# Interface edits in a minibinder for quinol monooxygenase YgiN

The starting design was a 66-residue minibinder whose strands and loops lay against a mostly helical surface of the quinol monooxygenase YgiN from Comamonadaceae. All structures and outcomes described here were computed, and none was measured in a laboratory.

Target sequence: MPVIKLFTAQAVTVDTAEALAQELELLCTGPLRAQPSAIQIVLMQAVSPRGAAVLLEAHYRDQPYRDGQALAAFMDGAEQAVRRHLGTVPRIRCFAIDQATLHARH

Starting binder sequence: GKTIEVKYKNYKIIVKAESGTIRIDETKNSTAIYIEAPDRLYFFIFDKDGNLLIKPKSDKVKIIKE

Binder residues T27, A32 and I45 gathered around target L26, while binder L41 and F43 covered target P31. A binder loop containing L53, I54 and K55 lay along the target helix bearing G77, Q80 and R84, forming backbone hydrogen bonds to Q80 and R84. Salt bridges joined binder E36 to target R33 and binder K57 to target E79.

## Design 1: F43Y, L53E and I54P

In terms of predicted binding, F43Y, L53E and I54P together were a step backward from the starting design. Binder F43 had rested on target L27, P31, A73 and G77, binder L53 on target E23 and R84, and binder I54 on target G77 and Q80. The variant could not be placed reliably. Added polarity or a proline-constrained loop may have disturbed this packing, but no single edit could be blamed.

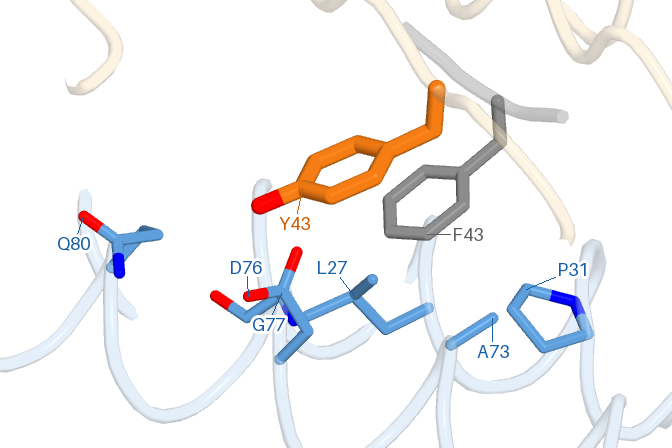
F43Y is shown near target L27, P31, A73 and G77, with the old side chain gray, the new one orange and target residues blue. Each close-up shows one of several predicted models, with close polar atoms joined by dashes; the text goes by what most predictions agree on, which may be fewer bonds.

## Design 2: S30R

When the binder took on S30R, its predicted engagement with the target was enhanced. The loop serine had only grazed target Q22 and L26. Arginine hydrogen-bonded to target Q22, packed against E23 and L26, and formed a salt bridge with E23. Its reach and positive charge apparently outweighed losses elsewhere, including the contact of binder T27 with target L26. S30R was carried forward.

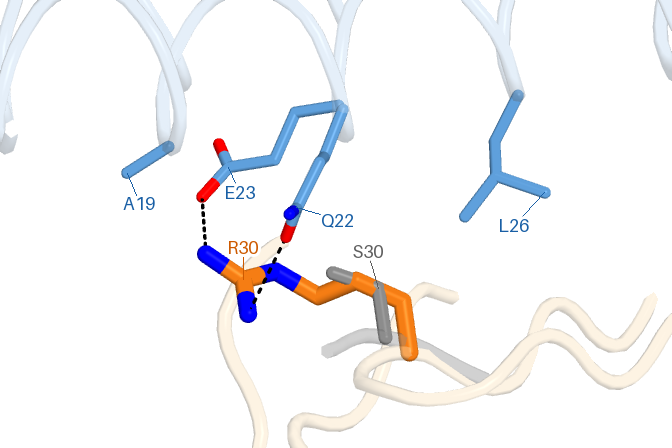
S30R is shown with target A19, Q22, E23 and L26.

## Design 3: R23K

Versus the best design so far, R23K was predicted to bind about equally well. Binder R23, on strand 3, had sat near the similarly charged target R33, whereas lysine made no persistent contact. Any relief from repulsion seemed too small to matter, and R23 was retained.

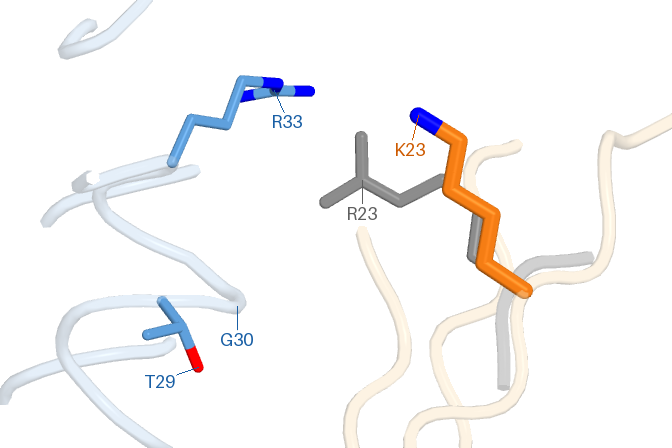
R23K is shown with target T29, G30 and R33.

## Design 4: Y34T, I54Q and P56S

The variant with Y34T, I54Q and P56S was computed to be strongly affinity-lowering. Binder Y34 had covered target G30, binder I54 had lain against target G77 and Q80, and binder P56 had just brushed target D76. No dependable binding arrangement emerged. Glycine leaves a helix surface open to bulky nonpolar partners, so smaller or more polar replacements may have fitted poorly, although the edits were not separated.

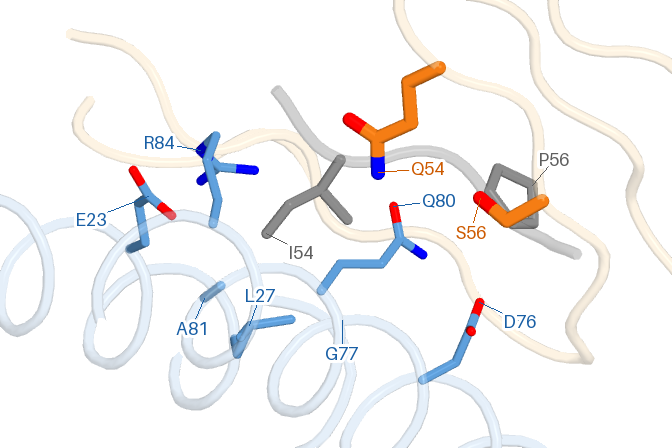
I54Q and P56S are overlaid on the earlier design's pose near target D76, G77 and Q80.

## Design 5: K57N

K57N merited a look because it left predicted binding about unchanged. The loop lysine had formed a salt bridge with target E79 while lying near the positive target R83. Asparagine only skimmed target D76. Losing an attraction and a repulsion together may have balanced out, and K57 stayed.

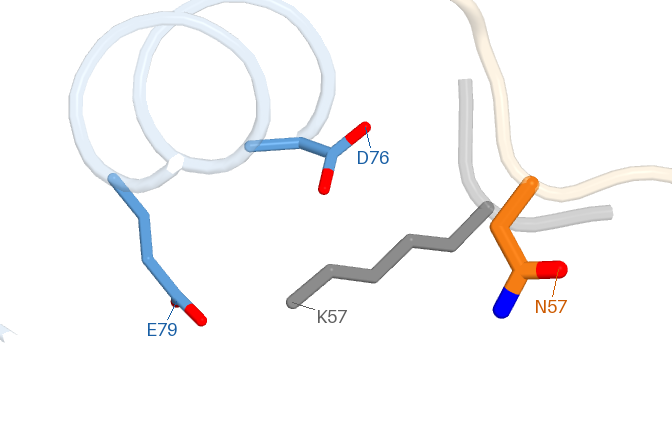
K57N is shown with target D76 and E79.

## Design 6: D39A

With D39A in place, binding was expected to decrease sharply relative to the best design so far. Binder D39 had hydrogen-bonded through its backbone to target Q69, and the variant's position on the target was uncertain. Alanine has the same backbone groups, so that contact alone did not explain the result. Aspartate may have helped to shape the loop.

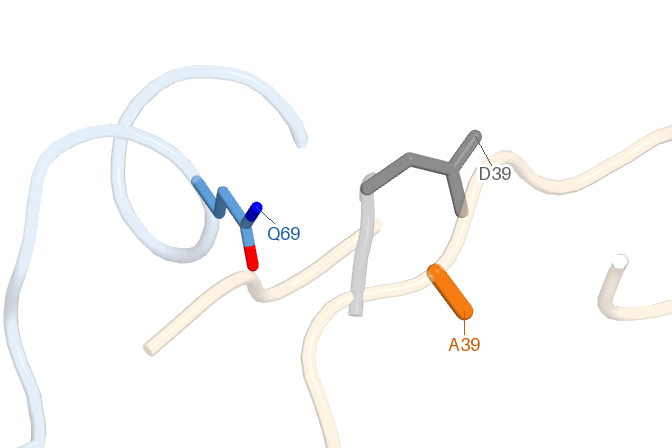
D39A is overlaid on the earlier design's pose beside target Q69.

## Design 7: A37S, I45M and L53E

For modelled binding, A37S, I45M and L53E together were neither a gain nor a loss. Binder position 37 remained at the fringe of target Q69. Methionine at binder position 45 kept the packing against target L26 and also reached E23. Binder E53 preserved leucine's backbone hydrogen bond and packing with target R84, but brought negative charge near target E23. Elsewhere, binder T27 and Y34 regained contact with target L26, and binder R40 lost a salt bridge to target D76. These changes may have offset each other, and the edits were not kept.

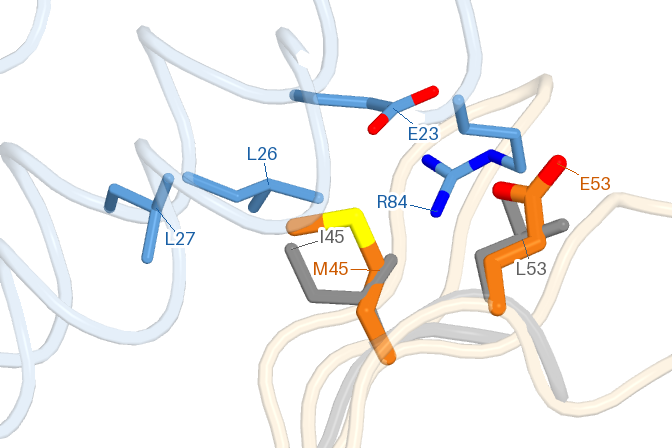
L53E and I45M are shown with target E23, L26, L27 and R84.

## Design 8: I54F

When the binder acquired I54F, its modelled engagement was impaired. Phenylalanine kept isoleucine's contacts with target G77 and Q80 and added D76. However, the backbone hydrogen bonds from binder K55 to target Q80 and from binder P38 to target Q69 disappeared, as did the packing of binder I45 against target L26. The larger ring may have pushed the binder out of register.

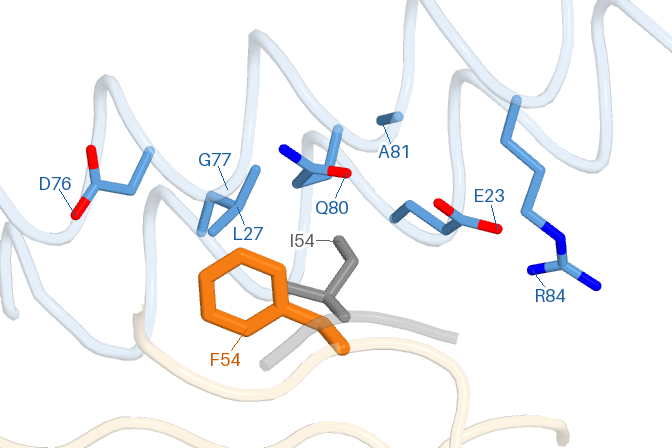
I54F is shown with target residues including D76, G77 and Q80.

## Design 9: E36L, L41M and L53Q

Compared with the best design so far, the combination of E36L, L41M and L53Q was predicted to bind worse. Binder E36 had paired with target R33, binder L41 had contacted target P31 and A73, and binder L53 had held target R84. Leucine could not replace the salt bridge, which was one plausible cost. Without a trustworthy pose, the cause remained unresolved.

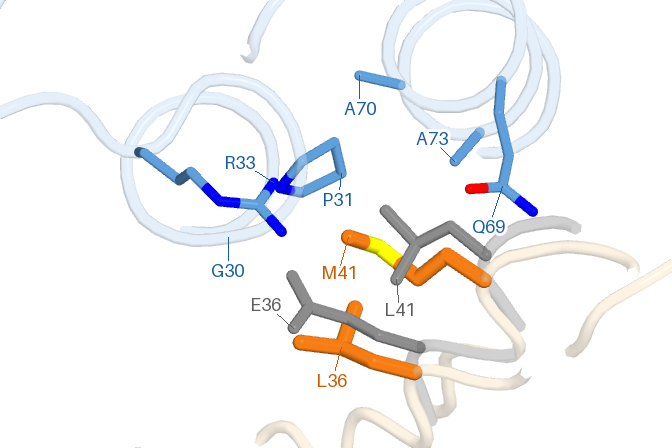
L41M and E36L are shown with target residues including P31, R33 and A73.

## Design 10: F43P

Variant F43P was computed to be strongly affinity-enhancing. The phenylalanine on binder strand 5 had packed against target L26, L27 and P31, whereas proline made no lasting contact in this design. Binder T27 gained a hydrogen bond to target Q22 and packing against Q22 and L26. Hydrogen bonds were lost from binder R30 to target Q22 and from the binder P38 and D39 backbone to target Q69.

These contacts did not readily explain so large a gain, especially as proline usually disrupts strands. Removing the ring or reshaping the backbone may have let the binder settle differently. F43P was carried forward with S30R.

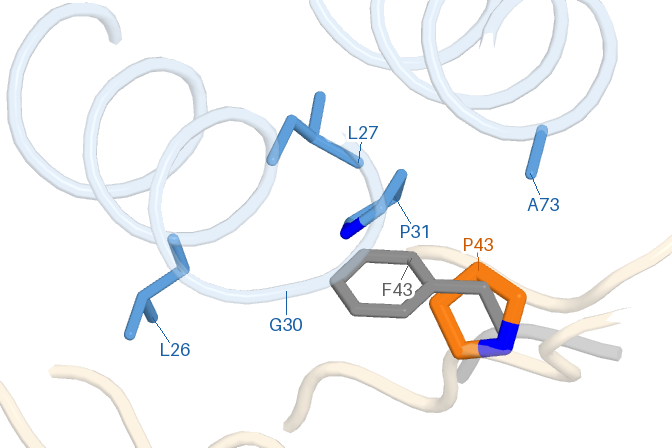
F43P is shown with target L26, L27, G30, P31 and A73.

## Design 11: T27V

T27V was of interest because it hardly moved predicted binding. Valine, similar in shape to threonine, retained the loop's packing against target Q22, E25 and L26 but lost the hydrogen bond to Q22. Binder K28 gained a salt bridge to target E18, and the packing of binder R30 shifted from target L26 to Q22. The hydroxyl appeared dispensable or compensated for, and T27 remained.

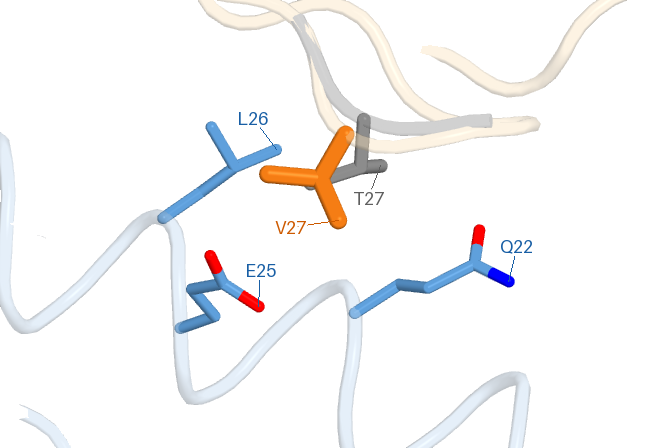
T27V is shown with target Q22, E25 and L26.

## Design 12: I24V, Y34F and R40G

Once I24V, Y34F and R40G were introduced, binding was expected to increase relative to the best design so far. Binder position 24 had no stable target contact before or after. Binder F34 gave up tyrosine's hydrogen bonds to target T29 and the L26 backbone, but packed against L26 as well as G30. R40G removed most of that residue's contact with target Q69, while neighbouring binder L41 gained a backbone hydrogen bond to it.

Binder K57 also regained its salt bridge to target E79, and binder R23 lost a hydrogen bond to the target G30 backbone. Added nonpolar packing or a more flexible backbone could have helped, but no edit was isolated. All three were carried forward.

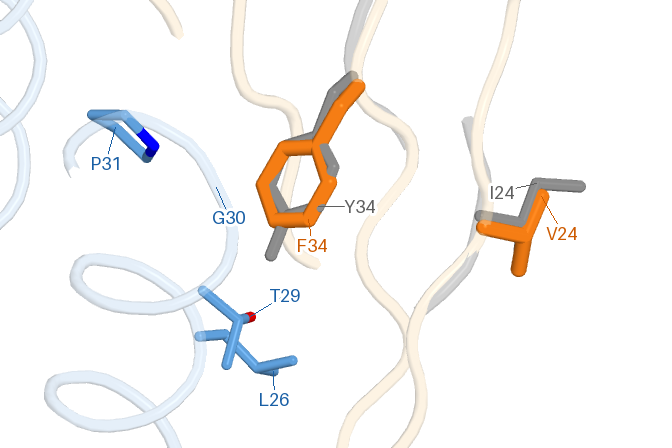
Y34F and I24V are shown with target L26, T29, G30 and P31.

## Design 13: L53W

In terms of predicted binding, L53W was a large step backward. Tryptophan extended leucine's packing from target R84 to E23 and H85, but lost the backbone hydrogen bond to R84. Hydrogen bonds from binder D25, N29 and L41 to target T29, Q22 and Q69, respectively, also vanished, although binder D39 regained its bond to Q69. As with I54F, extra bulk in this loop seemed to unsettle distant parts of the interface.

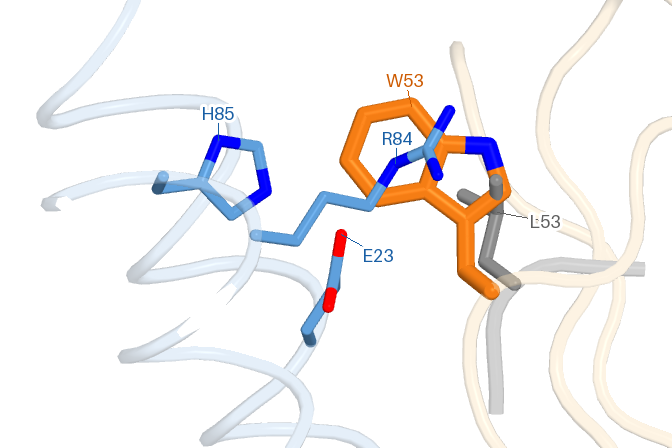
L53W is shown with target E23, R84 and H85.

## Design 14: K28E

When the binder took on K28E, its predicted engagement was preserved. The loop lysine had scarcely met target Q22, and glutamate sat near the similarly charged target E18. The position was probably too peripheral for charge reversal to matter much. The edit was not adopted.

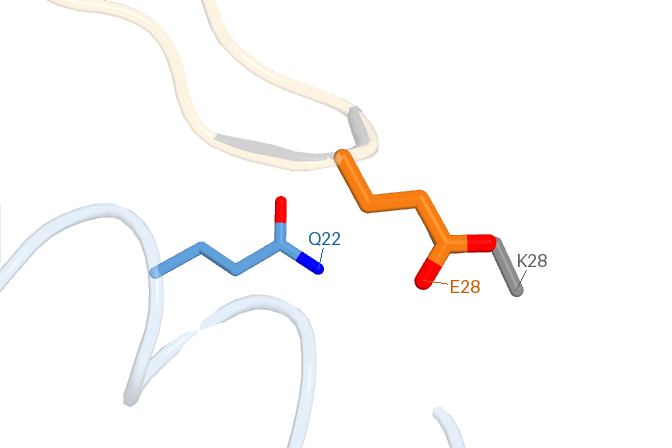
K28E is shown beside target Q22.

## Design 15: E26K, A32I and K57A

Versus the best design so far, the variant with E26K, A32I and K57A was predicted to bind far worse. Binder E26 had lightly touched target L26, binder A32 had packed against it, and binder K57 had engaged target D76 and E79. No reliable complex was obtained. Isoleucine may have crowded target L26, and alanine could not keep the E79 salt bridge, although K57N had been tolerated earlier. The individual effects remained unknown.

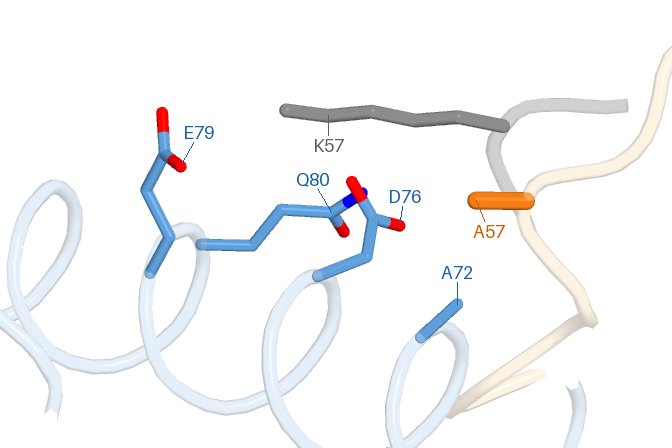
K57A is shown with target A72, D76, E79 and Q80.

## Design 16: L53D

Variant L53D was modelled as strongly affinity-lowering. Aspartate kept leucine's backbone hydrogen bond and packing with target R84 and added a salt bridge to it, but lay near the negative target E23. Despite some new contacts from binder R23 and T27, binder N29 and L41 lost hydrogen bonds to target Q22 and Q69, and binder P43 lost the contact it had by then made with target A73.

Repulsion alone was an incomplete explanation, since L53E had been tolerated alongside other edits in design 7. The shorter aspartate may have held its charge in a less accommodating place.

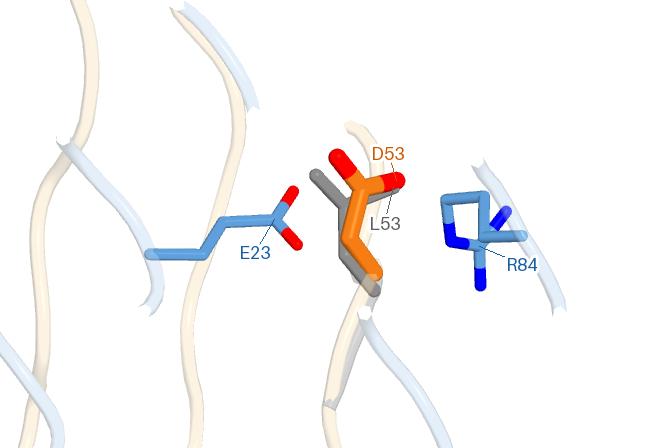
L53D is shown with target E23 and R84.

## Design 17: T3K

T3K was worth noting because predicted binding stayed level. Neither threonine nor lysine at this site on binder strand 1 made sustained contact with the target, consistent with a position outside the interface. The edit was not kept.

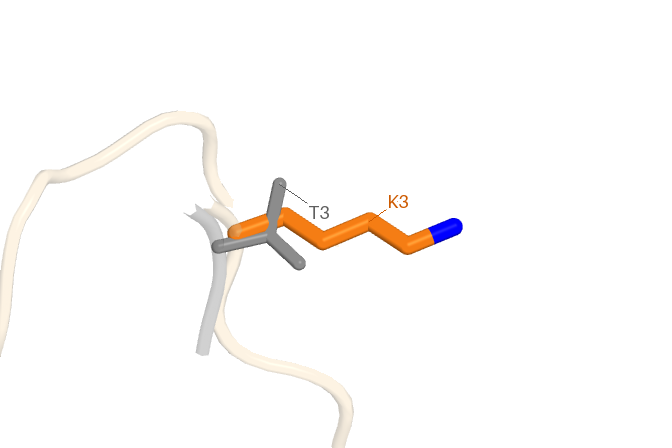
T3K is shown with no target residue close enough to be drawn.

## The final design and what the target favored

The best design overall was design 12, which carried I24V, S30R, Y34F, R40G and F43P. It was predicted to bind far better than the starting design, and its interface was modelled with confidence.

Final binder sequence: GKTIEVKYKNYKIIVKAESGTIRVDETKNRTAIFIEAPDGLYPFIFDKDGNLLIKPKSDKVKIIKE

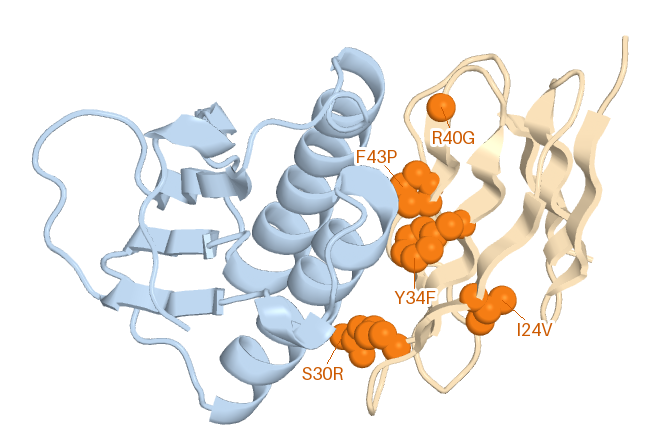
The final complex is shown with the target pale blue, the binder pale orange and the side chains that differ from the start as orange spheres.

The predictions favored nonpolar cover over target L26, L27, G30 and P31, supplied by binder A32, F34, L41 and I45. They also favored a long, positive arginine at binder position 30, within reach of target E23, and proline over phenylalanine at binder position 43. Binder V24, F34 and G40 were supported only as a group. Around this patch, hydrogen bonds linked binder R23 and D25 to target T29, binder T27 and N29 to target Q22, and the binder L41 backbone to target Q69.

Along the target helix bearing G77, Q80 and R84, the predictions favored medium-sized aliphatic side chains at binder positions 53 and 54, with the backbone hydrogen bonds of binder L53 and K55 intact. Single substitutions at binder positions 3, 23, 27, 28 and 57 made little difference. The changes to avoid, by these predictions, were bulky aromatics at binder positions 53 and 54, aspartate at 53, and alanine in place of binder D39.